Mutating a minibinder against a DUF4817 protein

The target is a DUF4817 domain-containing protein from Trichonephila clavipes.

Target sequence: MAEYTNADKADMILAYGATDCNGRAAQRLYAERHPIRRTPAHTMFARLHQQLCETGSFRRQHVIEIGRHVPN

Starting binder sequence: SSELIKEVEELIKEIEELIKELRGSGDEKDEKTIIGAVNLVKTIKRLLKKIKDDDDEDEEEDEDVLRTLIQLLNHAKSVLESVRDRKS

A model of the two together, with the target as the first chain:
């Protein structure tokens, strides 16, 4: 959906871990910690955590391969 | 490669020392921050073990993973250092 930096993703994973891996609680905590940022859907936190666990990557580390993205 | 693995391991050590120093000395908000870092380190340790146990078919892919882990660990370290600096 929205493109997030690896720093943004790190903050999401930190919030997810801080709330006992509860996506809705992580969403609220993330929004409290980072009120200016776009808050992702609550399902993104678990999805991102699972991607990290399975692949060690946040996909799109190689956004350069896609070549079309302008910062949103 | 073995240099990136060493860097990941060093960062984990530094973060674990920070966690040890900060645990029990903060308010509820700081404890949540520490718990988040603990859980991130657990995930990264599992990934690192996976990389070390598998014969690497694609060393470049492992390096991309390791660089991502280093970014996450540096970020978590910075967050914990902010907690520590507030308490000093």
């Amino acid at each position: 959906m929205a493109e997030y930096t690896n720093a943004d993703k790190a903050d999401m994973i930190l919030a997810y871990g801080a709330t006992d891996c509860n996506g809705r609680a992580a969403q609220r905590l993330y929004a409290e910690r980072h009120p200016i940022r776009r808050t992702p859907a609550h399902t993104m936190f678990a999805r991102l955590h699972q991607q990290l666990c399975e692949t060690g990557s946040f996909r799109r580390q190689h956004v350069i391969e896609i070549g079309r993205h302008v910062p949103n | 490669s073995s240099e990136l693995i060493k860097e990941v391991e060093e960062l984990i050590k530094e973060i674990e020392e920070l966690i040890k120093e900060l645990r029990g000395s903060g308010d509820e908000k700081d404890e949540k921050t520490i718990i988040g870092a603990v859980n991130l380190v657990k995930t990264i340790k599992r990934l690192l073990k996976k990389i070390k146990d598998d014969d690497d078919e694609d060393e470049e892919e492992d390096e991309d993973v390791l660089r991502t882990l280093i970014q996450l660990l540096n970020h978590a370290k910075s967050v914990l250092e902010s907690v520590r600096d507030r308490k000093s």

Every structure and binding outcome here is predicted, and none comes from a measurement.

The first variant makes the binder mutations G36A and L72E. G36 grazes target L14, G17 and A18, while L72 rests against target A10, L52 and F58. Per the model, binding falls sharply relative to the starting design, which serves as the reference until a variant improves on it. No reliable pose emerges. A charge among those nonpolar residues is a likely cause, though G36A may contribute.

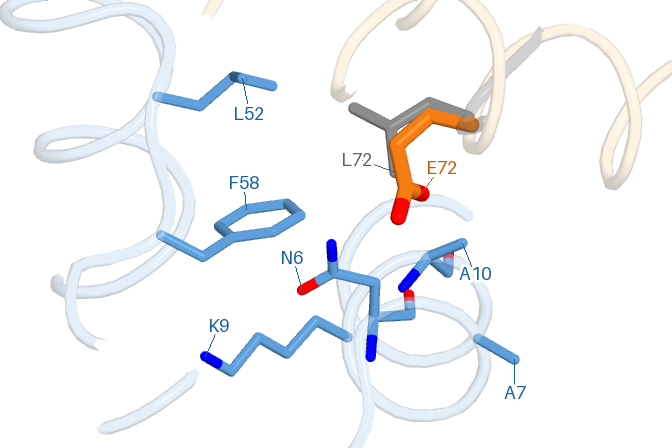
L72E laid onto the reference pose near target A10, L52 and F58, with the old side chain gray, the new one orange and target residues blue. Throughout, dashed lines are the polar contacts of just the one model drawn; the discussion ignores those that don't recur across predictions.

The next variant pairs L40R with D64N. L40, on binder helix 2, contacts target L14, and D64 has no lasting partner. With these mutations, the binder is predicted to bind far less tightly. It cannot be placed with confidence, plausibly because charged arginine suits the nonpolar L14 surface poorly.

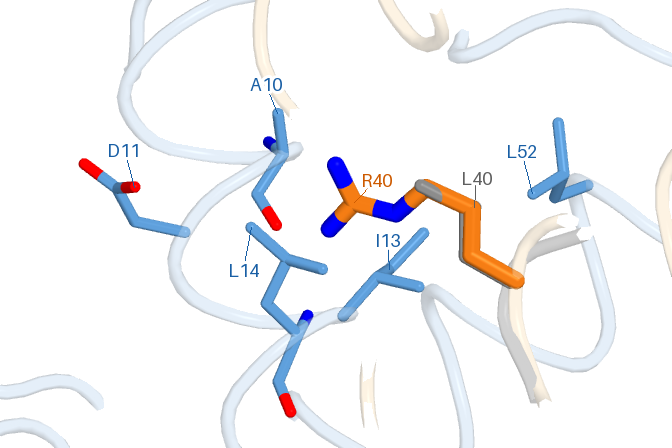
L40R laid onto the reference pose near target A10, I13 and L14.

L69V and L72K both alter binder helix 3, where L69 brushes target L52 and L72 lies against target A10, L52 and F58. For this variant, we'd expect binding to be much weaker than the reference's. The pose is again uncertain. Variants with either charge at position 72 fare badly, suggesting a need for a nonpolar side chain.

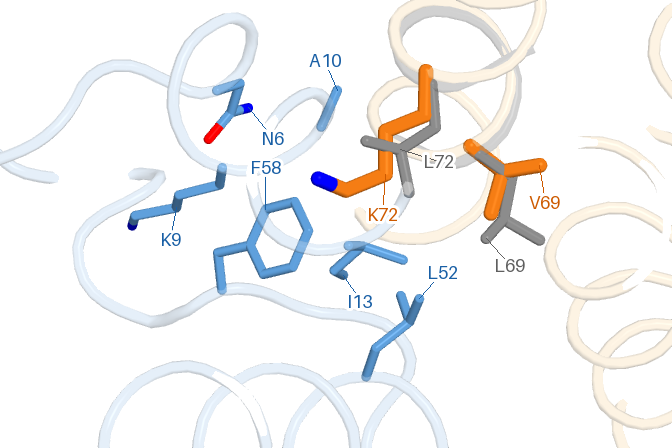
L72K and L69V laid onto the reference pose near target A10, L52 and F58.

K32H comes with T68S. K32 lightly touches target A18 and R33, and T68 leans on target F58. Modelled binding drops far below the reference's. H32 now meets target A18, S68 meets target S57 instead of F58, and binder N39 stops packing against target G17. These small shifts do not readily explain so large a loss.

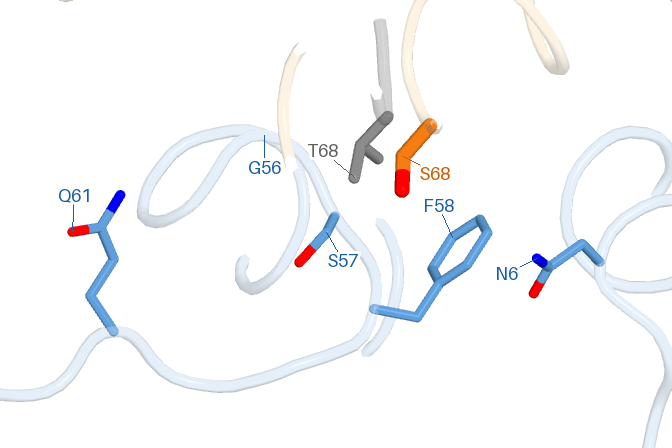
T68S beside target N6, S57 and F58.

K50G and V65S replace a lysine that skims target C53 and a valine that sits against target G56. With both, the binder is predicted to bind about as tightly as the reference, which is retained. S65 keeps the G56 contact and hydrogen bonds to the target backbone at T55 and G56. G50 has no steady partner, and binder T43 loses target L52, so gains and losses may cancel.

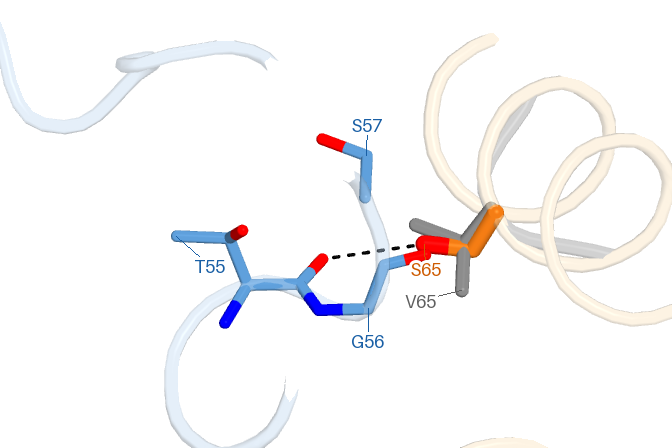
V65S beside target T55, G56 and S57.

Another variant combines K32V, I35L, D64L and V65N. K32 grazes target A18 and R33, I35 contacts A18, D64 is free, and V65 contacts target G56. We'd expect weaker binding than the reference's. N65 packs against target T55 and G56 and bonds to the T55 backbone, while the other sites change little. The contacts leave the decline unexplained.

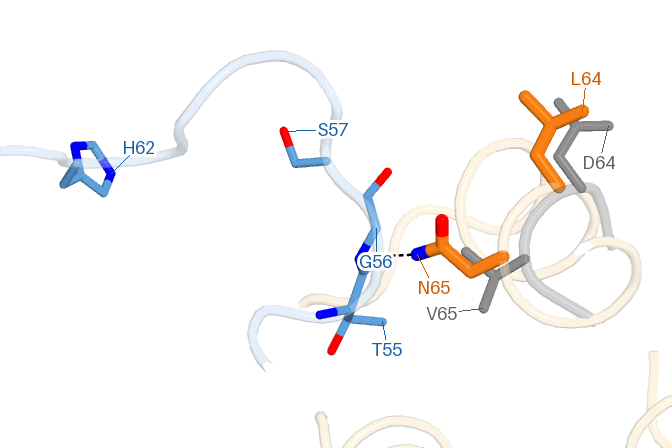
V65N and D64L near target T55, G56, S57 and H62.

N39L is paired with D54S. N39, on helix 2, touches target G17 and hydrogen bonds to its backbone, while D54 lies in a loop without steady target contact. Per the model, binding moves sharply upward, and this variant becomes the reference. L39 nestles among target Y16, G17, C21 and H49. Binder L40 gains target I13, L72 gains N6, and L47 trades G56 for T55. Broad nonpolar packing probably outweighs the lost hydrogen bond, although N39L is not tested alone.

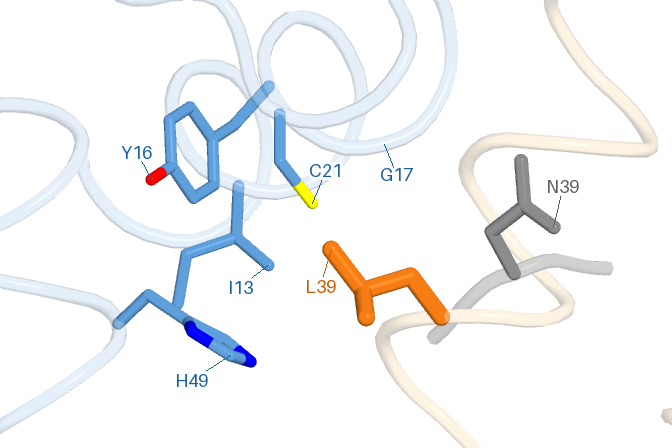
N39L among target I13, Y16, G17, C21 and H49.

I35T, G36N, L40I and L72H follow together. I35 and G36 skim the target around G17 and A18, L40 contacts target I13 and L14, and L72 contacts target N6, A10 and L52. With these mutations, the binder is predicted to bind much less tightly. No dependable pose results. Polar histidine at 72 or crowding at the former glycine could be responsible, but the effects cannot be separated.

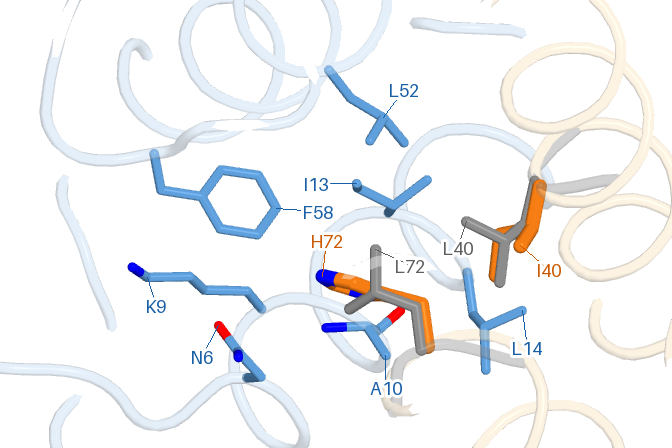
L72H and L40I laid onto the reference pose near target A10, I13, L14 and L52.

D56R and L72M change a loop residue with no steady partner and the leucine facing target N6, A10 and L52. We'd expect binding to be stronger than the reference's, and both mutations are carried forward. M72 keeps those contacts and adds target K9, while R56 stays unengaged. Binder L39 also gains target I13, and T68 gains target N6. Flexible methionine may fit this surface more closely while remaining nonpolar.

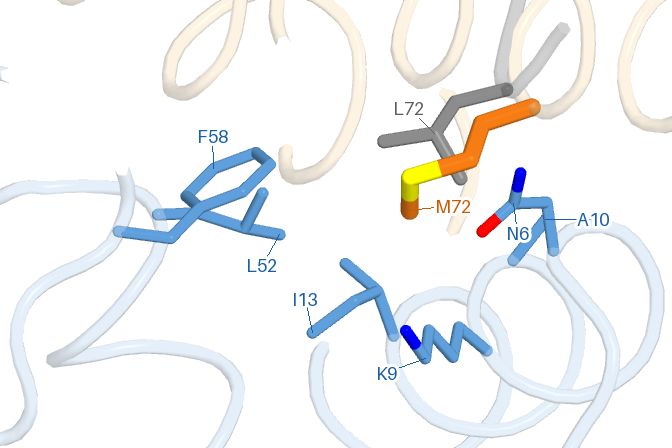
L72M against target N6, K9, A10 and L52.

The next variant carries L47A, E57M, T68N and K87A. In the reference, L47 contacts target F58 and T68 contacts target N6, while E57 and K87 have no lasting contacts. Computed binding moves upward, making this the new reference. A47 rests against target T55, and N68 adds a hydrogen bond to target N6, while M57 and A87 remain free. Pairing the two asparagine amides may help, but no single mutation can take the credit.

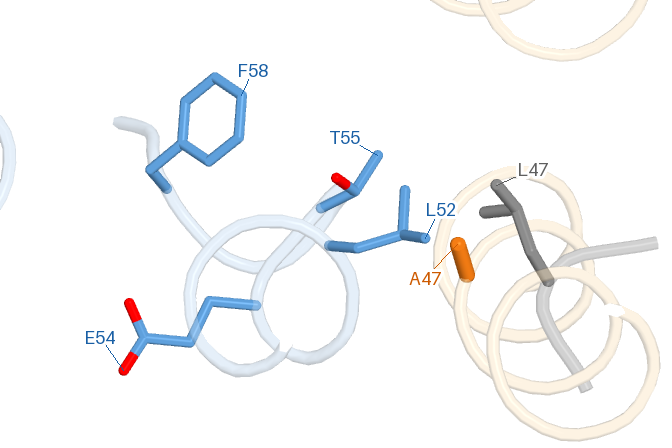
L47A near target L52, T55 and F58.

I35K, L40F, R56A and E61Q come next. I35 brushes target G17 and A18, L40 packs against target I13 and L14, R56 grazes target G56 and F58, and E61 is unengaged. The binder is predicted to bind about as tightly, so the reference stands. K35 forms a salt bridge with target D20, and F40 covers target A10, I13 and L14. Binder L39 loses target I13, however, and T43 and K50 lose interactions with target C53. Position 40 seems to tolerate a larger nonpolar group.

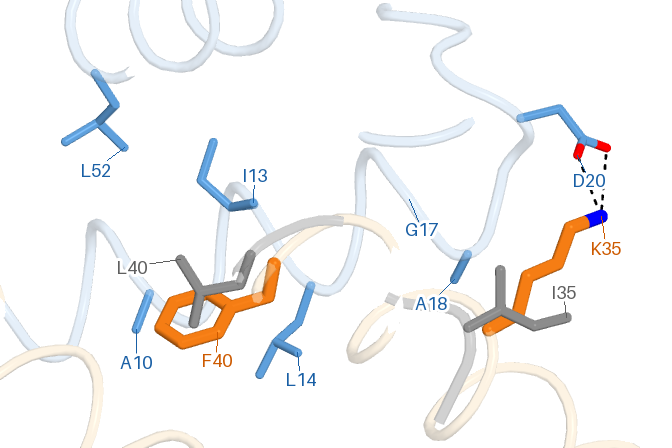
L40F and I35K near target A10, I13, L14 and D20.

L39N is combined with R46Q, K50W and E61A. L39 sits among target I13, Y16, G17, C21 and H49, and R46 contacts target C53. K50 bonds to the C53 backbone and touches target G56, while E61 is free. We'd expect much weaker binding than the reference's. N39 recovers its bond to target G17 but packs only there, Q46 loosens from C53, and W50 lies against target G56 and S57. Despite the accompanying mutations, this reversal strengthens the inference that leucine's packing at 39 matters.

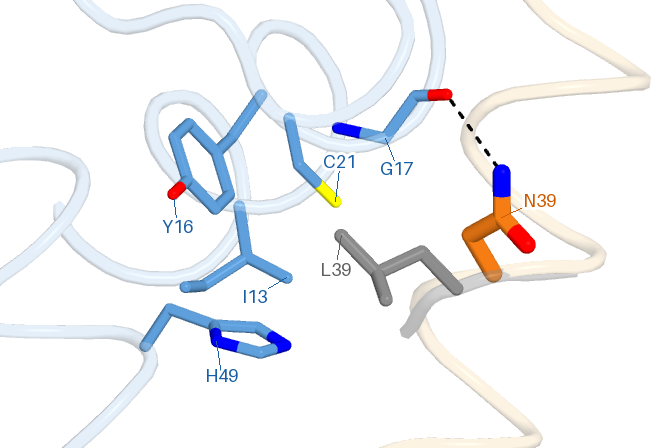
L39N among target I13, Y16, G17, C21 and H49.

K32A and I35K alter residues that only skim the target, K32 at A18 and R33, and I35 at G17 and A18. Per the model, binding moves neither up nor down appreciably, and the reference is kept. A32 remains marginal, while K35 packs against target G17 and A18 and pairs with D20. The salt bridge may only repay the cost of drawing its charges out of water.

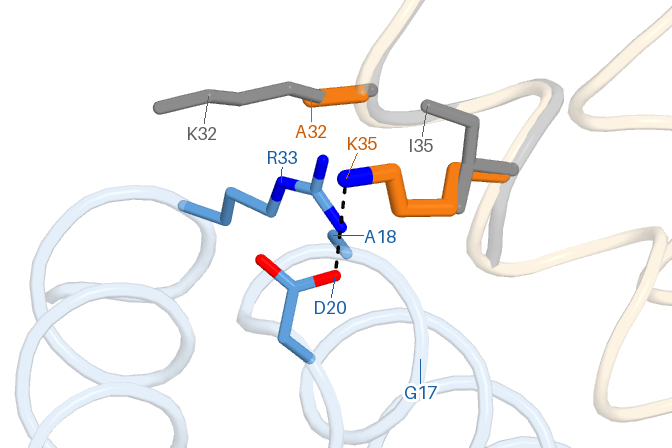
I35K and K32A near target G17, A18, D20 and R33.

L40K and I51H replace the leucine against target I13 and L14 and an isoleucine that grazes target T55 and G56. With this pair, the binder is predicted to bind far less tightly. It finds no convincing pose. As with arginine at 40, a charge on the nonpolar patch is the likely problem, though I51H may add to it.

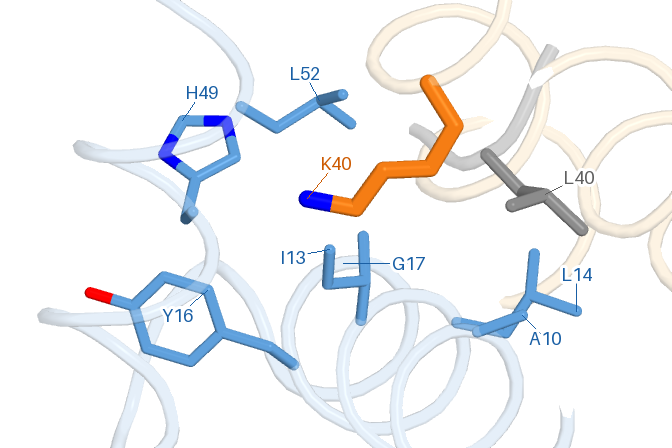
L40K laid onto the reference pose near target A10, I13 and L14.

A37Y accompanies L40A. A37 lightly touches target L14, and L40 covers both I13 and L14. For this variant, we'd expect binding far weaker than the reference's. The pose shifts, with A40 retaining only L14 and Y37 merely brushing it. Despite some new contacts elsewhere, binder L39 loses target I13 and Y16, and T33 loses its hydrogen bond to target R33. Alanine may be too small to fill the site, or the bulky tyrosine may displace the helix.

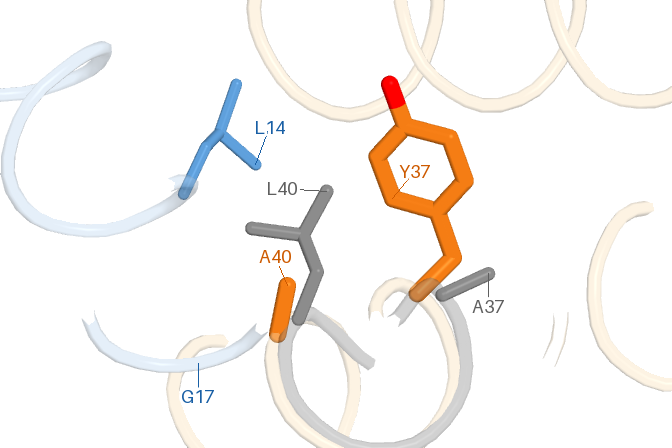
L40A and A37Y near target L14 and G17, with the reference binder laid onto the new pose.

L39W, K50Q, N68Q and V79M are made together. L39 occupies the patch of target I13, Y16, G17, C21 and H49, K50 and N68 hydrogen bond to target C53 and N6 respectively, and V79 contacts target L14. Modelled binding moves steeply downward. W39 loses I13 and Y16, and Q50 loses the backbone bond, whereas Q68 and M79 keep their partners. Tryptophan is plausibly too bulky to settle where leucine does, although its effect is not isolated.

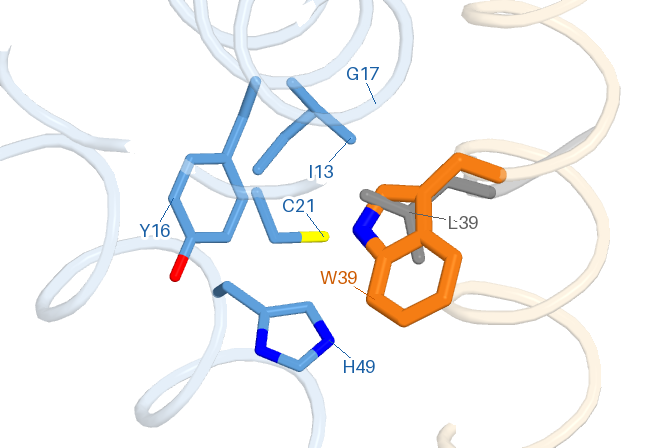
L39W among target I13, Y16, G17, C21 and H49.

I35K is now paired with K50G. I35 skims target G17 and A18, and K50 bonds to the target's C53 backbone and touches G56. With these mutations, the binder is predicted to bind about as tightly, and neither is adopted. K35 again pairs with target D20. G50 gives up the hydrogen bond, while binder I51 gains target T55 and T43 loses target C53. Either the K50 bond contributes little or the new contacts compensate.

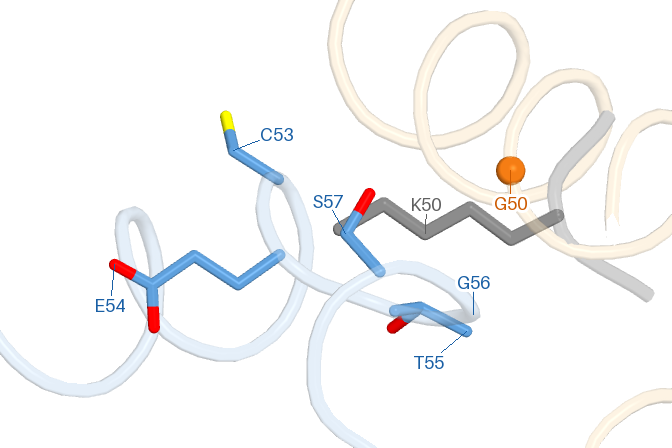
K50G near target C53, T55 and G56.

The best design therefore carries N39L, L47A, D54S, D56R, E57M, T68N, L72M and K87A. Its interface is modelled with confidence, and its predicted binding is far stronger than the starting design's.

Final binder sequence: SSELIKEVEELIKEIEELIKELRGSGDEKDEKTIIGAVLLVKTIKRALKKIKDSDRMDEEEDEDVLRNLIQMLNHAKSVLESVRDRAS

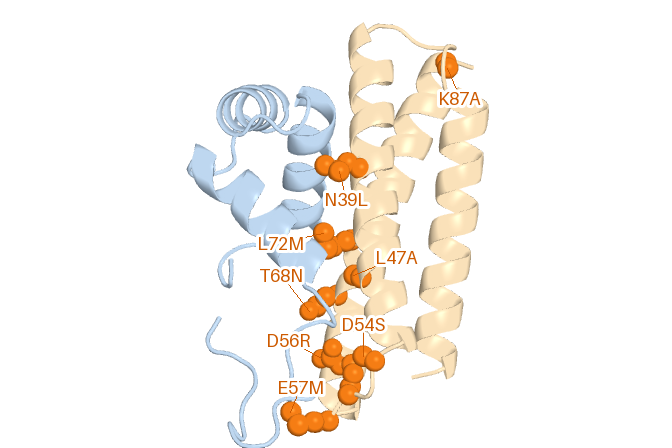
The final complex, with the target pale blue, the binder pale orange and side chains that differ from the start as orange spheres.

The predictions favor a nonpolar core at binder positions 39, 40 and 72. Leucine suits 39, reaching target I13, Y16, G17, C21 and H49, a patch that asparagine and tryptophan cover less fully. Position 40 takes leucine or phenylalanine against target I13 and L14. At 72, the favored design has methionine against target N6, K9 and A10.

Around this core, the favored design places hydrogen-bonding side chains: binder T33 with target R33, T43 with target H49, N68 and Q71 with target N6, and H75 with target D11. None of these bonds is tested in isolation. Binder R46, A47 and V79 add packing against target C53, T55 and L14 respectively. Positions 35, 50 and 65 accept some substitutions, but variants adding a salt bridge from 35 or backbone bonds from 65 bring no predicted gain.

As far as combined mutations can show, the predictions argue against charge at 40 or 72, histidine at 72, a very small side chain at 40, and a small polar or very bulky one at 39.